Designing a minibinder against DOPA 4,5-dioxygenase

A tyrosine stands out on a strand of this site on Abyssibacter DOPA 4,5-dioxygenase, a surface that also offers histidines, a loop bearing isoleucines, and helices with charged side chains. All structures and binding effects here, however believable, are computed rather than measured.

Target sequence: MIVQAASHPAWFHLHIYFDAQTQATARQLRQQILMEDWPLAYVGTLIPHAIGPHPRPMFELHAASAHLDAVCARLEARRGPHSVLIHPVQADEYAAHTRDARWLGPALALRLDRL

Starting binder, 70 residues in three helices: MSERERLREEFERYLREHREEFEEIFKEFFERNPDYSFDDLVKNAVNDPDYELVLRSFRKSLAFYKGEEQ

A model of the two together, with the target as the first chain:
């Protein structure tokens, strides 16, 4: 039996960040995601304020591991100015948001004390 | 009552009818954000500028997660 490395998560969450000046373009991106029916299990509401570890407004996506590469490729092409945090869903949430996280666009300083 | 108000009420009713299921989908989110209640989620969702698209998406998400549990 071949055992894979420990970081083999079934799910990833993605967070697309915006601010007051870029909410319209974040909304437009989400509309594209919704209307084009991207391979996602969840597309969230716009959260217009910082919450938990997230230092800016954002909306959240859920992607199964099998679809992550396709979702990230589409986001890289379409995200515009919006930074995207990609992290595995796992018990060690600090590692999920630090060591195991990926960023599209500029990384943001997460509020890690809220984890 | 306008058609838009009726649709928002339908969305709220849908979320509350499926509260436990959505709380499971958002379990990580609620655990991380203890001051953000399910009522806050409902208020944010029905006031989302694209609430019609979001409602359809939430219905699809619920169906998807229930299928994943099988």
């Amino acid at each position: 039996m071949i055992v894979q490395a420990a970081s083999h998560p079934a799910w990833f969450h993605l967070h697309i960040y915006f601010d007051a000046q870029t909410q319209a373009t974040a909304r437009q991106l989400r509309q594209q995601i919704l209307m084009e029916d991207w391979p996602l299990a969840y597309v969230g509401t716009l959260i217009p304020h910082a919450i938990g570890p997230h230092p800016r407004p954002m909306f959240e996506l859920h992607a199964a591991s099998a679809h992550l590469d396709a979702v990230c490729a589409r986001l890289e092409a379409r995200r515009g100015p919006h930074s995207v945090l990609i992290h595995p869903v796992q018990a060690d949430e600090y590692a999920a948001h630090t060591r195991d996280a990926r960023w599209l666009g500029p990384a943001l300083a997460l509020r890690l004390d809220r984890l | 009552m306008s058609e838009r108000e009726r649709l928002r009420e339908e969305f709220e009713r849908y979320l509350r009818e499926h509260r436990e299921e959505f709380e499971e989908i958002f379990k990580e989110f609620f655990e991380r954000n203890p001051d953000y209640s399910f009522d806050d989620l409902v208020k944010n969702a029905v006031n989302d500028p694209d609430y019609e698209l979001v409602l359809r998406s939430f219905r699809k998400s619920l169906a998807f997660y229930k299928g994943e549990e099988q």

The tyrosine, target Y42, initially meets binder F26, F58 and S61. Every swap is in the binder, and each mutant is built on and compared with the running best.

What does E28K+L53A, in helices 1 and 3, do?

Result: Predicted binding is greatly reduced. Binder E28 originally hydrogen-bonds to target H13, and binder L53 rests against target L34. The mutant cannot be placed reliably, and neither swap can be blamed alone.

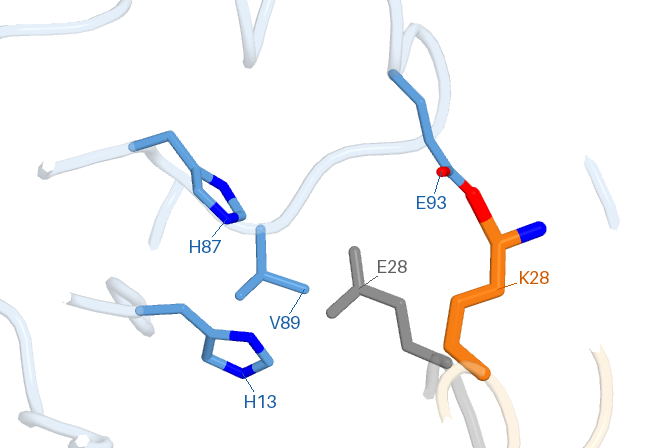
E28K near target H13 and E93, with the old side chain gray, the new one orange and target residues blue. Each close-up shows one of several predicted models, with close polar atoms joined by dashes; only those that persist from model to model count as bonds in the text.

How does R32E, in helix 1, fare?

Result: It is predicted to be helpful and becomes the running best. The arginine's salt bridge to target E93 gives way to a like-charge pairing and contact with target H97. Charge does not explain the gain, though new packing, such as binder F29 against target M58, may contribute.

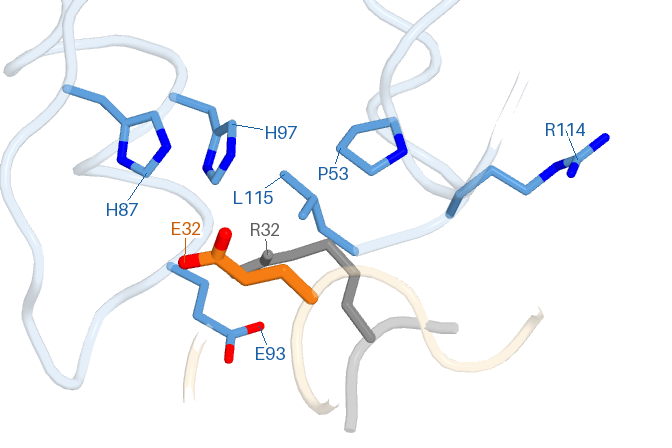
R32E near target P53, E93, H97 and L115.

What about N33P+L53S, in the first loop and helix 3?

Result: This mutant is far less likely to bind, by the model. It alters residues that touch target I51 and L34, and no dependable pose emerges. A constrained loop or lost hydrophobic contact could be responsible.

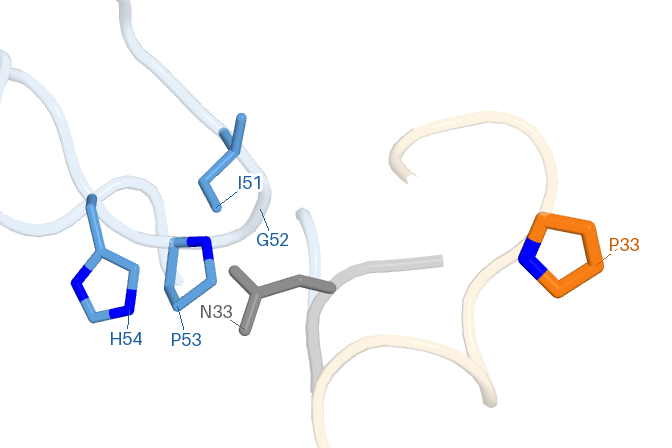
N33P laid onto the earlier pose, near target I51 and G52.

What follows from L41W, in helix 2?

Result: Predicted binding is reduced. The leucine has no steady contact, and tryptophan only grazes target Y42. Meanwhile binder F29 loses target M58 and E60, suggesting an indirect cost.

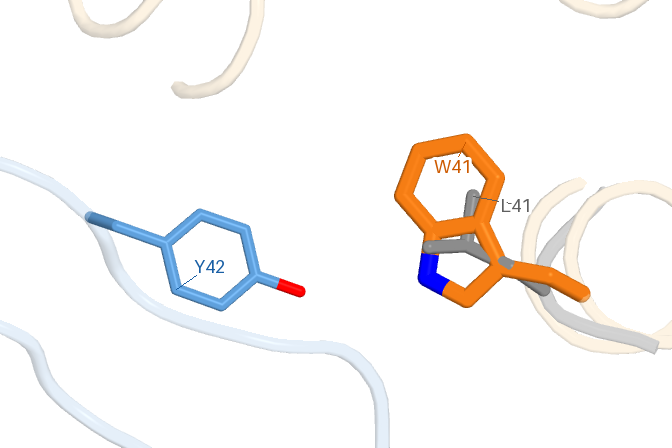
L41W beside target Y42.

How does E31R, in helix 1, compare?

Result: Predicted binding is unchanged, and the swap is not kept. A like-charge pairing with target E93 becomes a salt bridge, but binder E32 loses target H97, perhaps offsetting it.

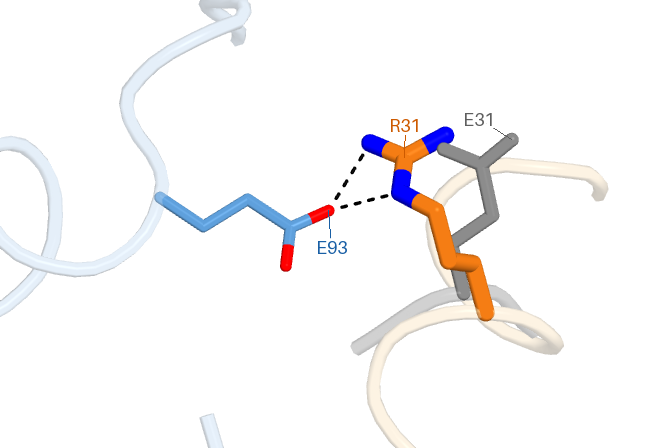
E31R beside target E93.

And E31R+P34K, which also alters the first loop?

Result: Predicted binding is improved, and both swaps are carried forward. Binder R31 bridges to target E93 again, while binder position 34 has no steady contact before or after. Since E31R alone is neutral, P34K appears to make the difference, possibly by freeing the loop.

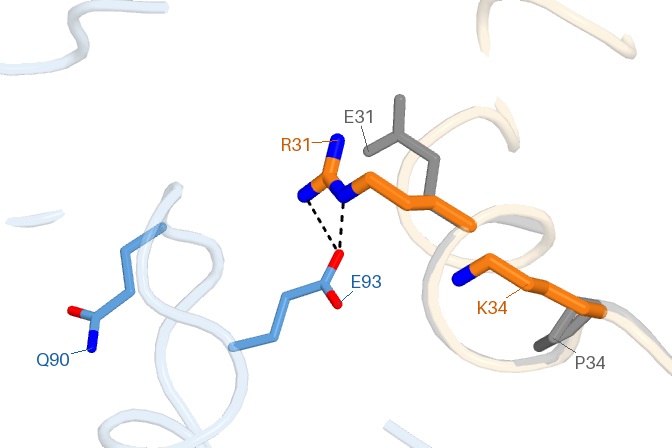
E31R+P34K with target Q90 and E93.

What happens with E28K+F58W, in helices 1 and 3?

Result: The pair is predicted to be harmful. Lysine adds a salt bridge to target E93, and tryptophan a hydrogen bond to the target V43 backbone. However, binder F26 loses target H62 and binder F29 loses target E60, which may outweigh the new bonds.

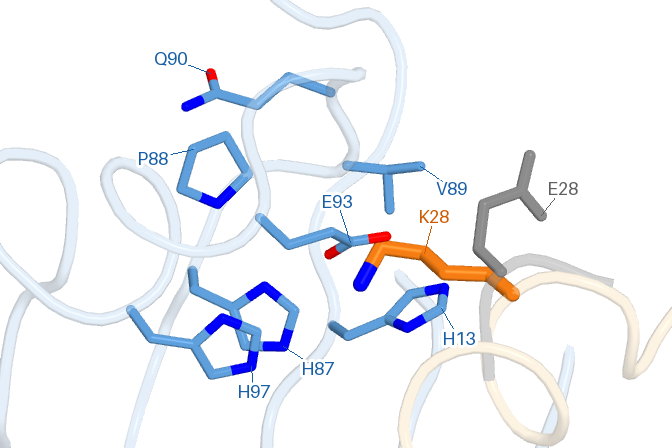
E28K near target H13, V89 and E93.

Where does D48A+S61T, in the second loop and helix 3, lead?

Result: Predicted binding is sharply reduced. Alanine forfeits the aspartate's salt bridge to target R30 and hydrogen bond to the target L46 backbone. Threonine stays against target Y42, making D48A the likelier cause.

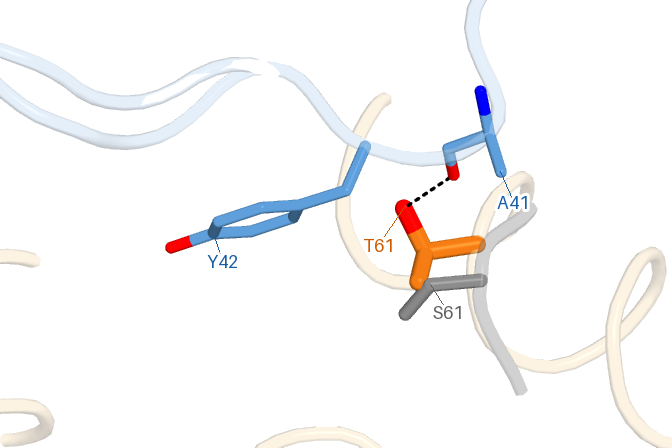
S61T beside target A41 and Y42.

What is the effect of N44D+F64I, in helices 2 and 3?

Result: The mutant is more likely to bind, by the model, and becomes the running best. Once only in light contact, binder position 44 now meets target P48 and makes a backbone hydrogen bond to target T45. Isoleucine preserves contact with target A41, and binder F29 gains target H15 and I47. The credit cannot be divided.

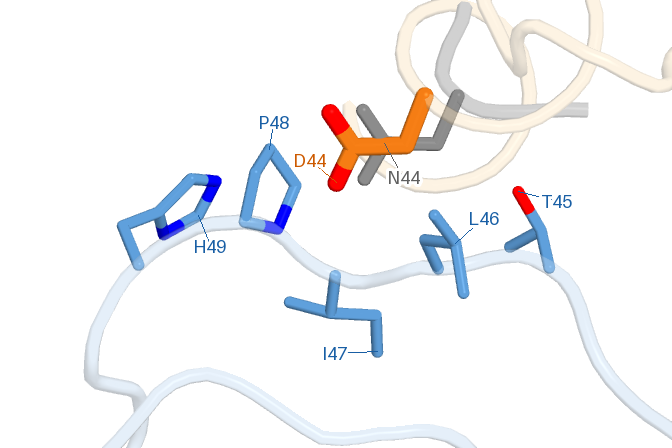
N44D along target T45 to H49.

Does S2T, near the binder's start, change anything?

Result: It is predicted to be harmless but is not kept. Neither small polar side chain steadily reaches the target.

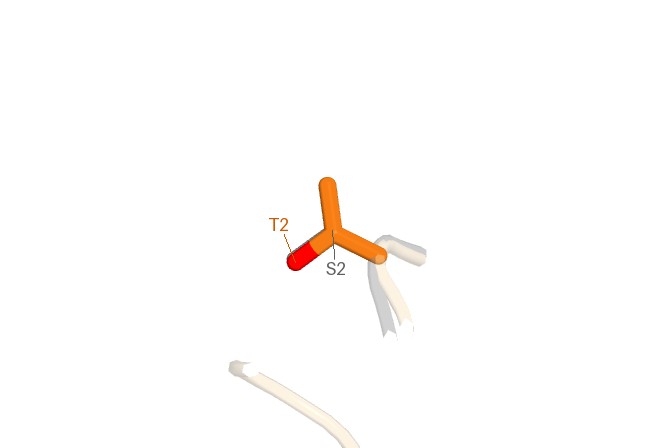
S2T, with no target residue close enough to draw.

How does D48V, in the second loop, perform?

Result: It is predicted to be very harmful. Valine cannot reproduce the salt bridge to target R30 or the hydrogen bonds to target T45 and L46, and the pose shifts. This lone swap points to the aspartate as an anchor.

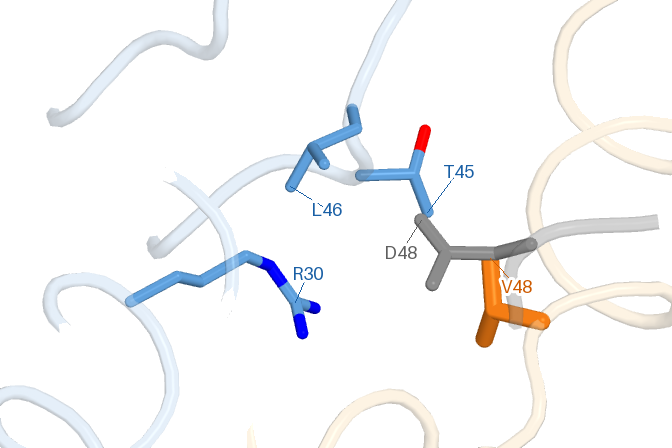
D48V near target R30, T45 and L46.

What comes of E28G+P49E, in helix 1 and the second loop?

Result: Predicted binding is much reduced. Glycine gives up target V89, glutamate loses the proline's contact with target L46, and binder D48 loses its bond to that leucine's backbone. Either swap could also loosen the binder's local structure.

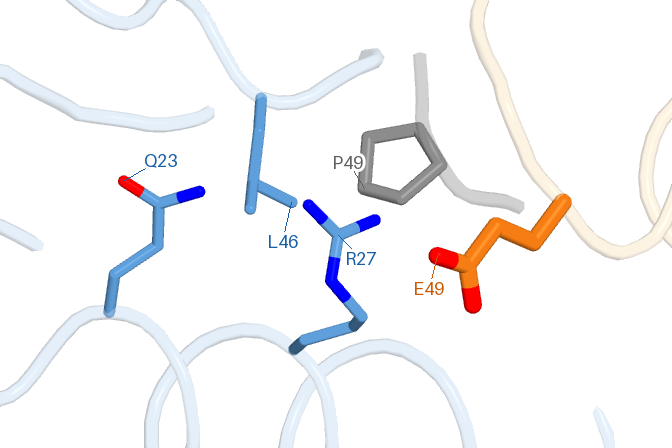
P49E near target Q23, R27 and L46.

What about F26L+L41W, in helices 1 and 2?

Result: Predicted binding is about the same, so the running best stands. Leucine keeps target Y42 but loses target H62, while tryptophan now hydrogen-bonds to that tyrosine. L41W's earlier cost may therefore depend on context.

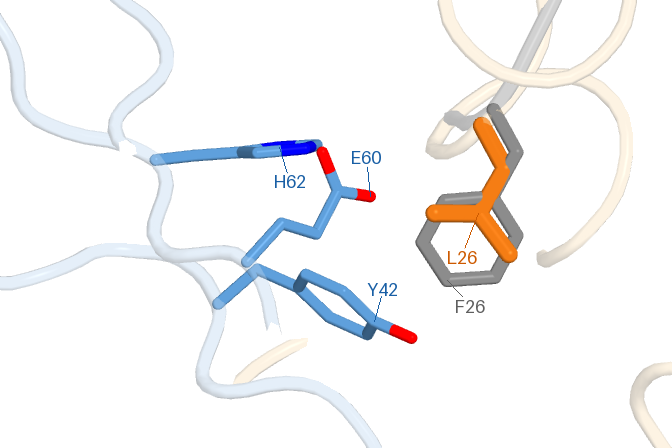
F26L near target Y42, E60 and H62.

How does F26W+E32A, both in helix 1, fare?

Result: The pair is predicted to be harmless and is left behind. Tryptophan loses target H62 but hydrogen-bonds to target Y42. Alanine loses target H97 and L115 but removes the like charge beside target E93. These exchanges may balance.

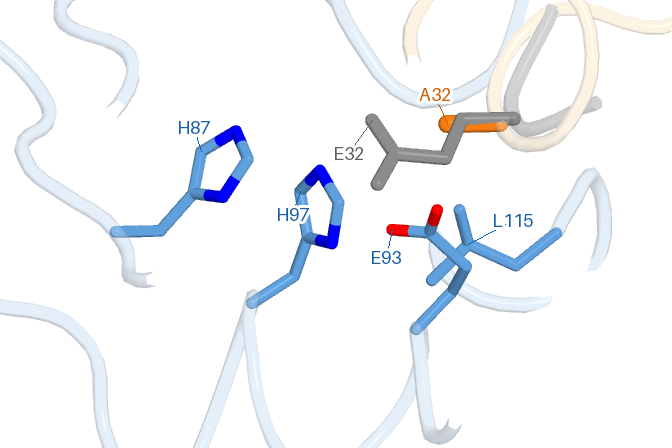
E32A near target E93, H97 and L115.

What does N33A+R59K, in the first loop and helix 3, bring?

Result: Predicted binding is unchanged, as is the running best. Alanine loses target G52 but still touches target I51, and neither residue at binder position 59 has a steady contact.

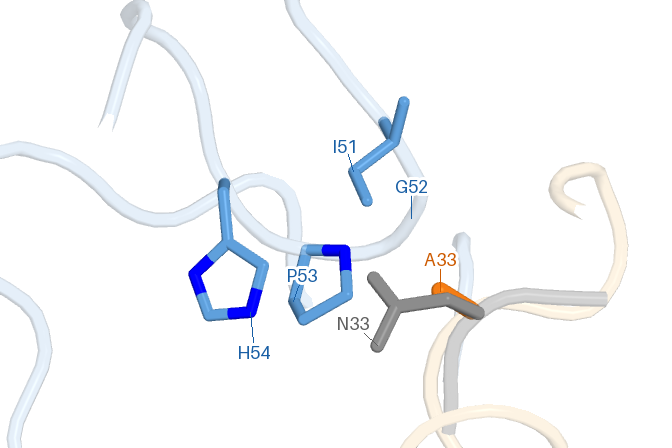
N33A beside target I51 and G52.

And E28Q+F29L, in helix 1?

Result: The mutant is about as likely to bind, by the model, and is not adopted. Leucine loses most of the phenylalanine's broad packing. Glutamine keeps target V89, reaches target H13 and hydrogen-bonds to target E93, which may compensate.

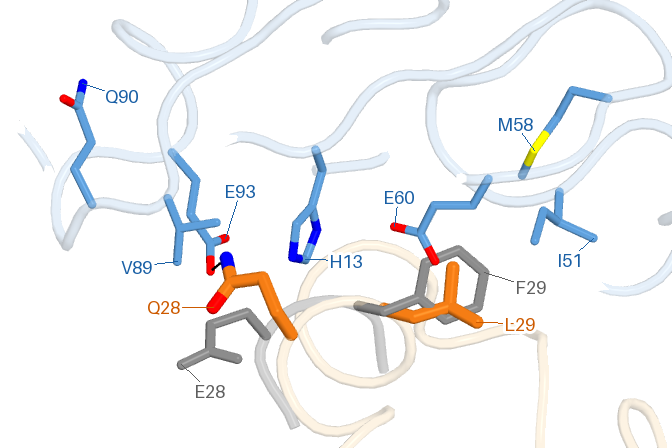
E28Q+F29L near target H13, I51, M58 and E93.

What happens with E32Q+D35Q, in helix 1 and the first loop?

Result: Predicted binding is greatly reduced. Binder Q32 hydrogen-bonds to target E93 but leaves target H97 and L115. Binder Q35 loses the aspartate's hold on target I51 and the target G52 backbone. Since E32A is tolerated alongside F26W, D35Q is the stronger suspect, though it is not isolated.

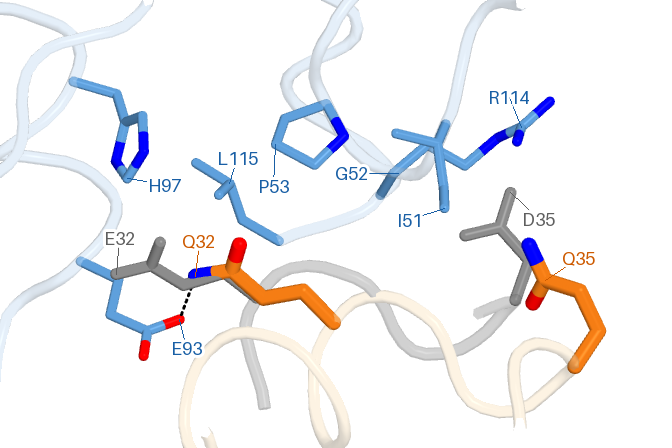
E32Q+D35Q near target I51, G52, P53 and E93.

The overall best carries E31R+R32E+P34K+N44D+F64I. Its predicted binding is greatly improved over the start, with a confidently modelled interface.

Final binder: MSERERLREEFERYLREHREEFEEIFKEFFRENKDYSFDDLVKDAVNDPDYELVLRSFRKSLAIYKGEEQ

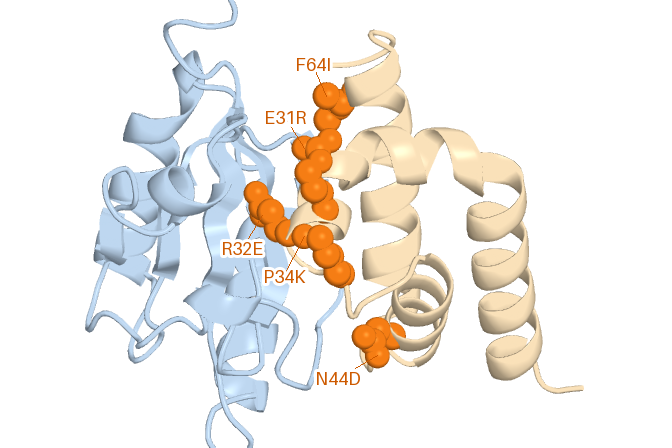
The final complex, with the target pale blue, the binder pale orange and side chains that differ from the start as orange spheres.

The predictions most clearly favor aspartate at binder position 48, engaging target R30, T45 and L46. Beside it, binder P49 supplies nonpolar contact and binder D50 pairs with target R27 and R30. In the first loop, they favor keeping binder D35, whose short polar side chain sits by target I51 and G52.

Hydrophobic side chains carry much of the remaining modelled interface: binder F26 and F58 against target Y42, binder F29 and Y36 against target I47 and I51, and binder I64 and Y65 against target A41. Binder positions 26 and 29 accept other hydrophobic residues in the pairs tried. The predictions also favor binder E32 over arginine, R31 together with K34, and D44 together with I64.

They disfavor nonpolar residues at binder position 48, and the paired swaps that put lysine or glycine at binder position 28 or replace binder D35, P49 or L53. A salt bridge to target E93 does not by itself improve predicted binding, so each new bond needs weighing against the packing lost around it.